# Minibinder design against a Thomasclavelia saccharogumia regulator

The target was a metal-dependent transcriptional regulator from Thomasclavelia saccharogumia.

Target sequence: MSLVTEKKYLRTIYQLSLQKKKIRQIDLALSLGYARSSISIMVKHLIKEDLIVIEDSFIFLTVKGMKIAKESLQVHQKVYGWLMNQGFLAFEASEYATKIADNFDEKFIKMLIEKNNTILSY

Starting binder: MTPEEELDVLERQVAELKARMRRQGANSRIRRHYLQAVQNADLARFLGPPNSPGLMADLREEITELRRALEEARRAR

All structures and binding effects here were computed, not measured.

## 1. V38M and Q39K

The starting binder was the first parent, meaning the best design so far. In its second helix, V38 grazed target M66 and Q39 hydrogen-bonded to target S17. Engineered into the parent, V38M and Q39K loosened predicted binding. No reliable pose emerged, and neither mutation could be blamed alone.

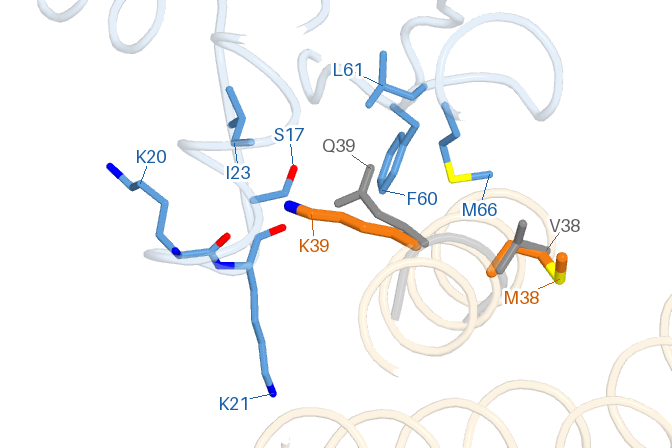
V38M and Q39K on the parent's pose near target S17, K21 and M66, with old side chains gray, new ones orange and target residues blue. Throughout, dashed lines are the polar contacts of just the one model drawn; the text follows the consensus of the predictions, so the two can differ.

## 2. Q39M and E61N

Binder Q39 hydrogen-bonded to target S17, and E61, in helix 3, formed a salt bridge with target K21. With Q39M and E61N, the binder was predicted to bind more loosely. Its placement was uncertain, and losing either polar interaction could have been responsible.

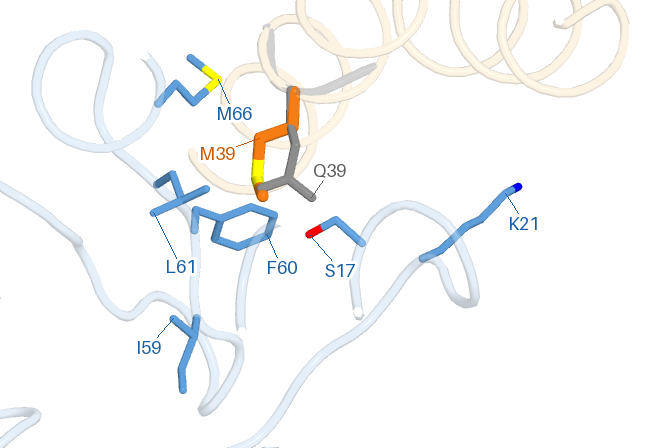
Q39M overlaid on the parent's pose near target S17, K21 and F60.

## 3. L43P

Binder L43, in helix 2, packed against target Y14, S17 and L18. Of the parent and the L43P variant, the better predicted binder was the parent. The variant had no dependable pose. Proline lacks a backbone amide hydrogen and probably distorted the helix.

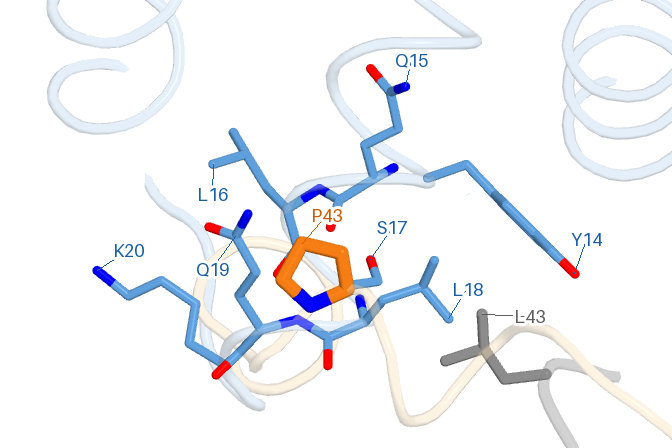
L43P overlaid on the parent's pose near target Y14, S17 and L18.

## 4. S28G and E61Q

Binder S28 hydrogen-bonded to target E55, while E61 paired with target K21. The sequence containing S28G and E61Q bound more loosely in the prediction, without a settled pose. The mutations removed a hydroxyl and a negative charge, and either loss may have mattered.

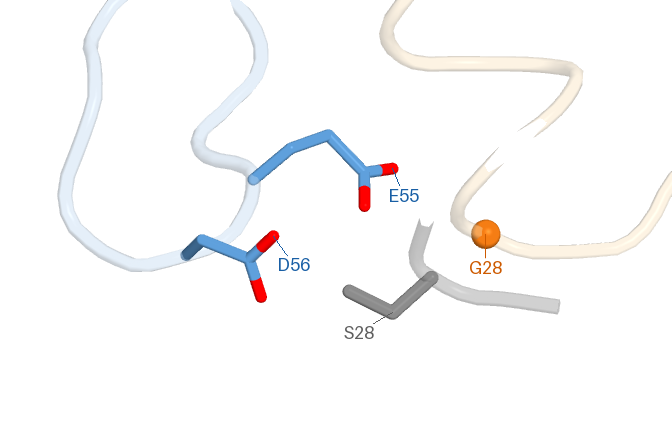
S28G beside target E55 and D56.

## 5. L43F

Binder L43 rested against target Y14, S17 and L18. For predicted binding, L43F was beneficial, and this design became the parent. The ring touched the same residues, while binder L47 lost contact with target L18. Phenylalanine may have covered the patch better, though the contacts alone did not explain the gain.

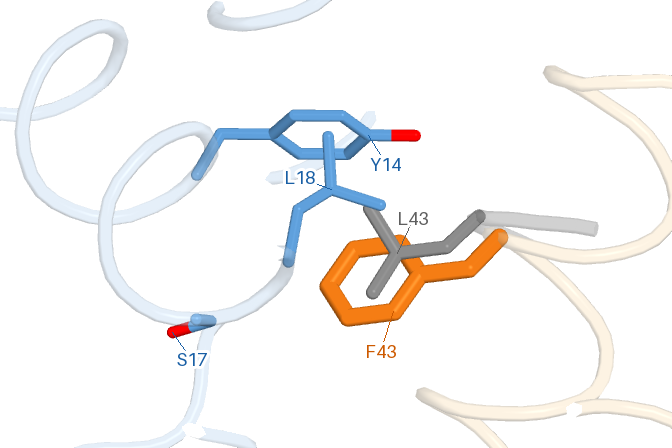
L43F with target Y14, S17 and L18.

## 6. Q36F

Binder Q36, in helix 2, lay against target F60. Added to the parent, Q36F tightened predicted binding and was carried forward. F36 reached target K22 and F58 as well as F60, and binder R32 no longer sat near the like charge of K22. Broader aromatic packing and less repulsion probably both helped.

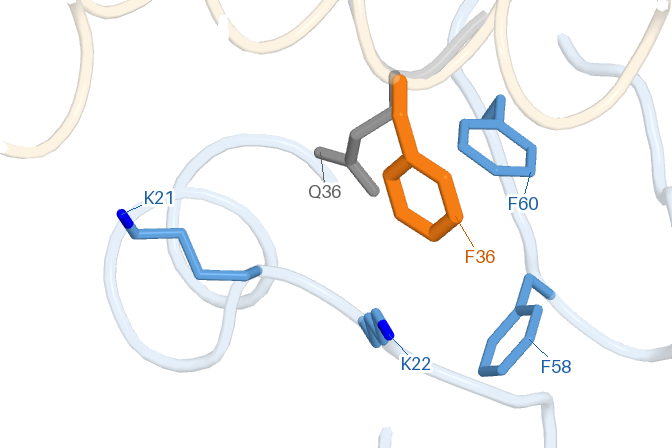
Q36F with target K22, F58 and F60.

## 7. L55R

Binder L55, in helix 3, packed against target K21. With L55R, the binder was expected to bind far more loosely. No clear pose was found. Leucine can rest on the hydrocarbon part of lysine, whereas arginine may have repelled its positive tip.

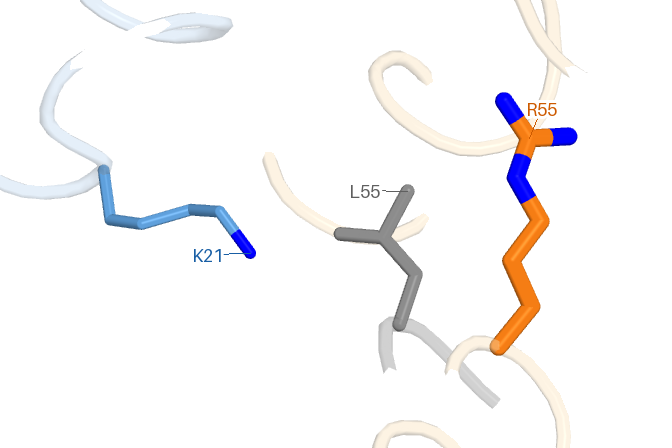
L55R overlaid on the parent's pose beside target K21.

## 8. R31Q

Binder R31, in helix 2, packed against target E55 and formed a salt bridge with it. Between the parent and the R31Q variant, the predictions strongly favored the parent. The variant could not be placed reliably, plausibly because neutral glutamine cannot pair with the glutamate's charge.

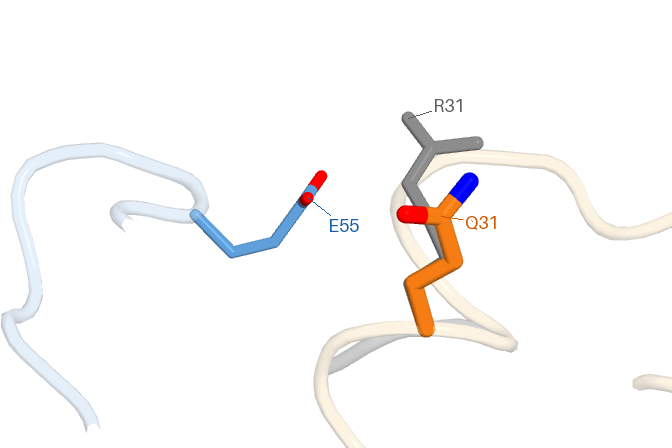
R31Q overlaid on the parent's pose beside target E55.

## 9. K18R

Binder K18, in helix 1, had no lasting contact with the target. The sequence containing K18R bound with about the same predicted tightness, and the parent was retained. R18 made no lasting contact either, so conserving the charge away from the interface apparently changed little.

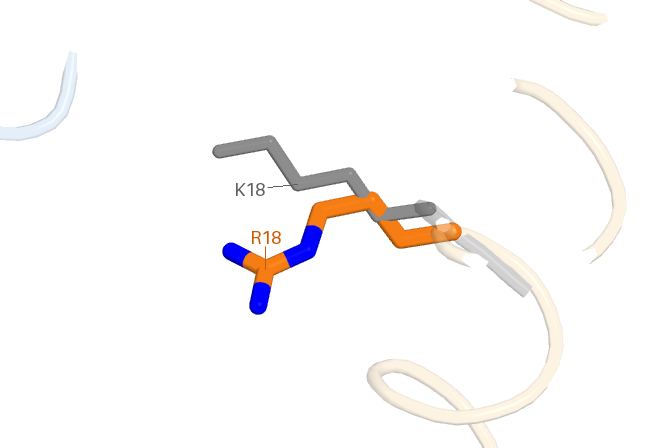
K18R, with no target residue near enough to draw.

## 10. F36L and F46M

Binder F36 touched target K22, F58 and F60, and F46, further along helix 2, touched target Y14 and K70. For modelled binding, F36L with F46M was very harmful and left the pose uncertain. Both mutations kept hydrophobicity but removed a flat ring, suggesting that shape mattered at one or both sites.

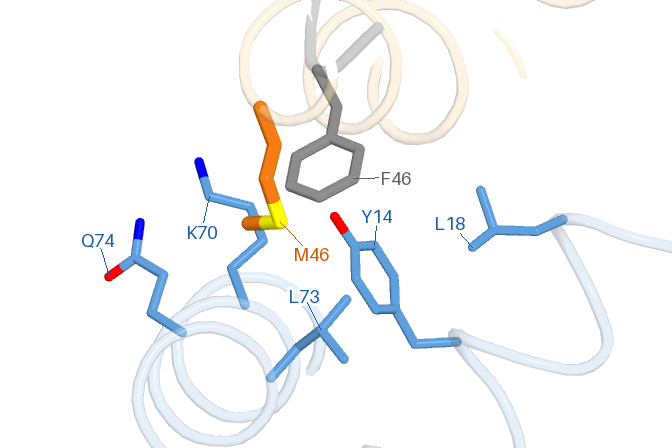
F46M near target Y14, L18, K70 and L73.

## 11. R31Y

Binder R31 lay along target E55 and paired with its charge. Introduced into the parent, R31Y greatly loosened predicted binding, and no trustworthy pose resulted. Tyrosine, like glutamine, can donate a hydrogen bond but is neutral, which again pointed to the salt bridge.

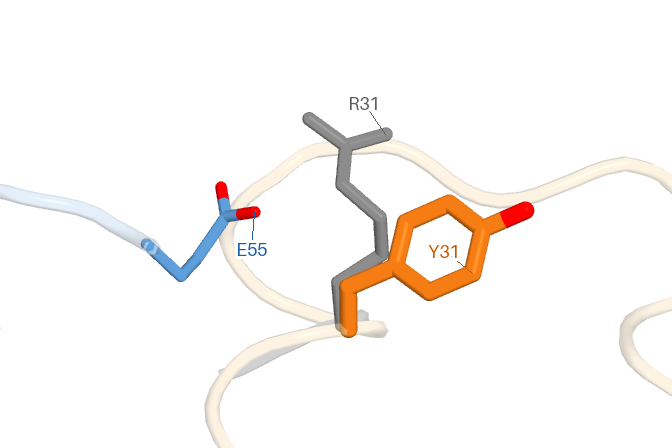
R31Y overlaid on the parent's pose beside target E55.

## 12. F46I

Binder F46 sat against target Y14 and K70. With F46I, the binder was predicted to hold the target much more loosely. Its position was unresolved. Shorter, beta-branched isoleucine probably could not reproduce the ring's packing against Y14.

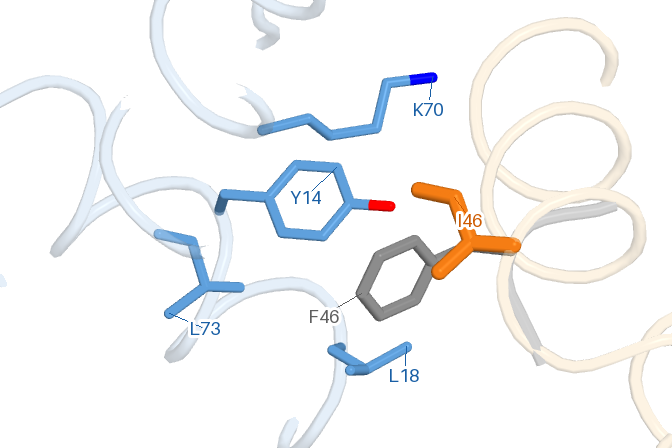
F46I overlaid on the parent's pose near target Y14, K70 and L73.

## 13. R32N and F46W

Binder R32, in helix 2, formed a salt bridge with target D56, and F46 contacted target Y14 and K70. Of the parent and the R32N/F46W variant, the parent was by far the better predicted binder. The variant lacked a convincing pose. The lost charge, the bulkier ring or both could have been the cause.

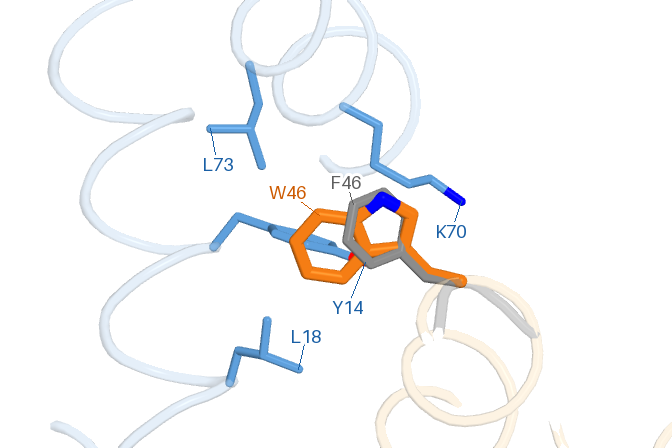
F46W overlaid on the parent's pose near target Y14, K70 and L73.

## 14. R32E and F36Y

Binder R32 paired with target D56, and F36 lay against target K22, F58 and F60. The sequence containing R32E and F36Y was predicted to bind far more loosely, with no firm pose. Glutamate would be expected to repel D56, but the tyrosine's added hydroxyl could not be ruled out as a cause.

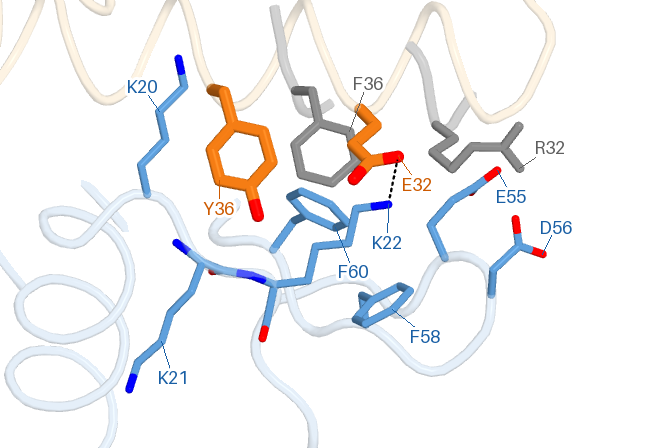
R32E and F36Y near target K22, D56, F58 and F60.

## 15. R32H

Binder R32 was salt-bridged to target D56. For predicted binding, R32H was harmful. H32 hydrogen-bonded to D56 instead, and binder F36 lost contact with target F58. Shorter, mostly neutral histidine appeared to be only a partial substitute for arginine.

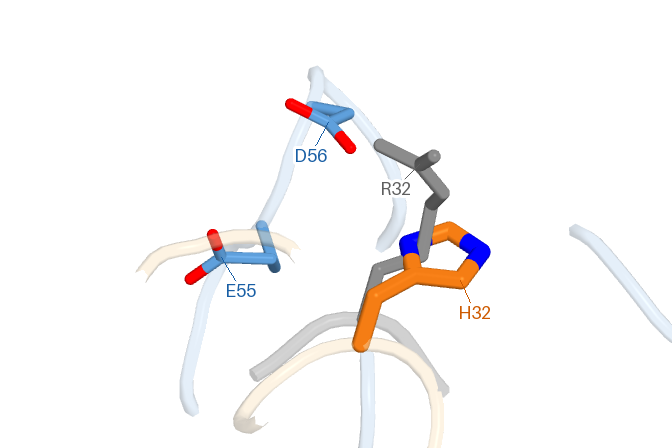
R32H beside target E55 and D56.

## 16. L35V

Binder L35, in helix 2, packed against the target's strand residues V53, E55 and F60. Built into the parent, L35V sharply loosened predicted binding and gave no reliable pose. Valine may have been too short for this patch, and it also suits helices less well.

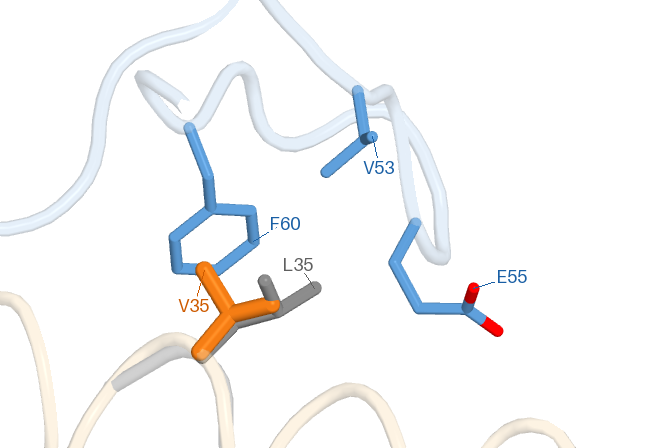
L35V overlaid on the parent's pose near target V53, E55 and F60.

## 17. L35F

Binder L35 nestled against target V53, E55 and F60. With L35F, the binder was expected to bind much more loosely, and its placement was unclear. Since smaller and larger hydrophobic residues both fared badly, the site seemed to need leucine's shape.

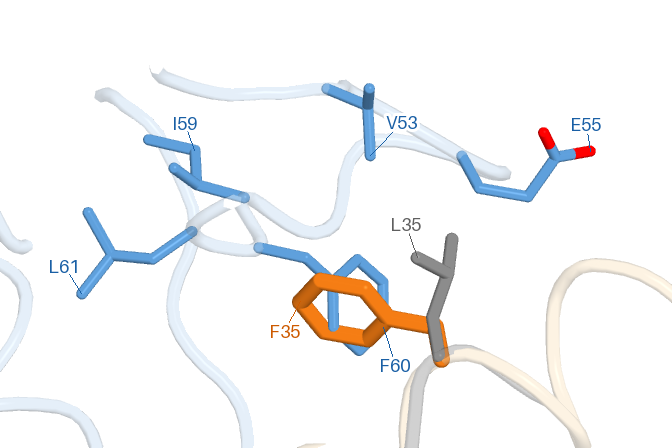
L35F overlaid on the parent's pose near target V53, E55 and F60.

## 18. D42Y

Binder D42, in helix 2, hydrogen-bonded to target Y14, packed against target M66 and K70, and formed a salt bridge with K70. Of the parent and the D42Y variant, the parent was the much stronger predicted binder. No dependable pose emerged. Tyrosine removed the carboxylate that served both polar contacts and may also have crowded the site.

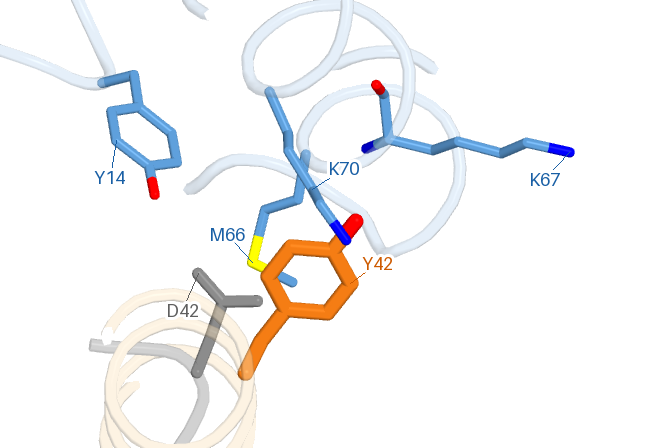
D42Y near target Y14, M66 and K70.

## 19. K18R and F43N

Binder K18 had no persistent target contact, while F43 packed against target Y14, S17 and L18. The sequence containing K18R and F43N bound far more tightly in the prediction, and both mutations were kept.

R18 remained off the interface. N43 hydrogen-bonded to both the side chain and backbone of target S17 and still touched target L18. Binder Q39 gained packing against S17, and binder F46 against target L18 and L73. Because K18R alone had changed little, F43N probably drove the gain. Its small amide offered hydrogen bonds that leucine and phenylalanine could not, and may have let its neighbors settle closer.

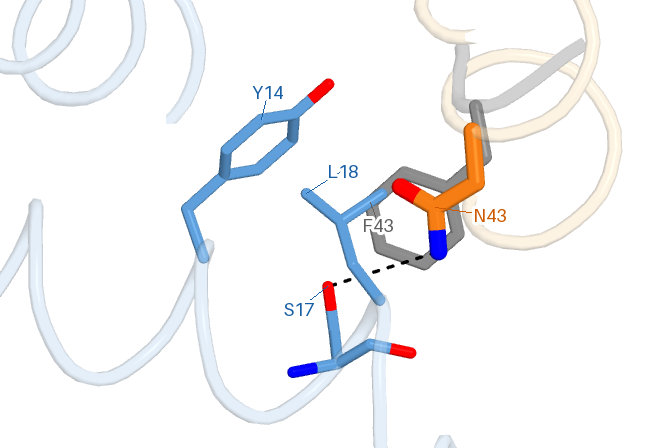
F43N with target Y14, S17 and L18.

## The best design

Design 19 was the best overall, carrying K18R, Q36F and L43N relative to the start. It was predicted to bind far better than the starting binder, with a confidently modelled interface.

Final binder: MTPEEELDVLERQVAELRARMRRQGANSRIRRHYLFAVQNADNARFLGPPNSPGLMADLREEITELRRALEEARRAR

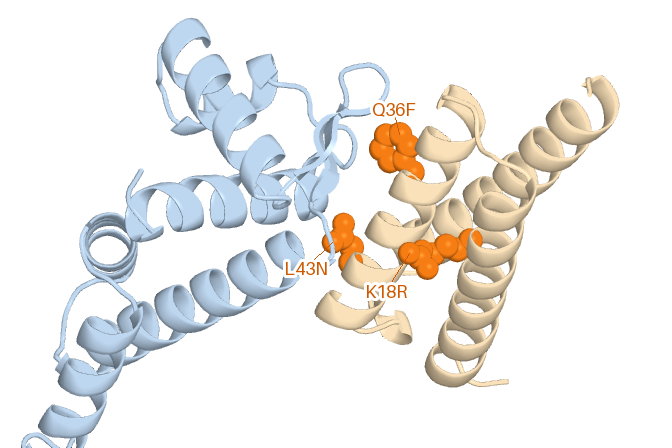
The final complex, with the target pale blue, the binder pale orange and side chains changed from the start as orange spheres.

## What the predictions favored

Binder helix 2 carried most of the interface. At one end, the predictions favored arginines at 31 and 32, facing target E55 and D56. Beside them, leucine at 35 and phenylalanine at 36 covered the strand surface around target F60.

Further along, they favored aspartate at 42 for target Y14 and K70, asparagine at 43 for target S17, and phenylalanine at 46 against target Y14, L18 and L73. Position 43 showed that a site occupied by a hydrophobic residue could do better with a well-placed polar one. In helix 3, binder L55 and D58 met target K21 with packing and an opposite charge. Binder S28, Q39 and E61 were changed only in paired mutations, so their individual value remained uncertain.

The predictions argued against removing the charges at binder positions 31, 32 or 42, resizing L35, replacing the F46 ring with a branched side chain, putting proline at 43, or placing a positive charge at 55 beside target K21.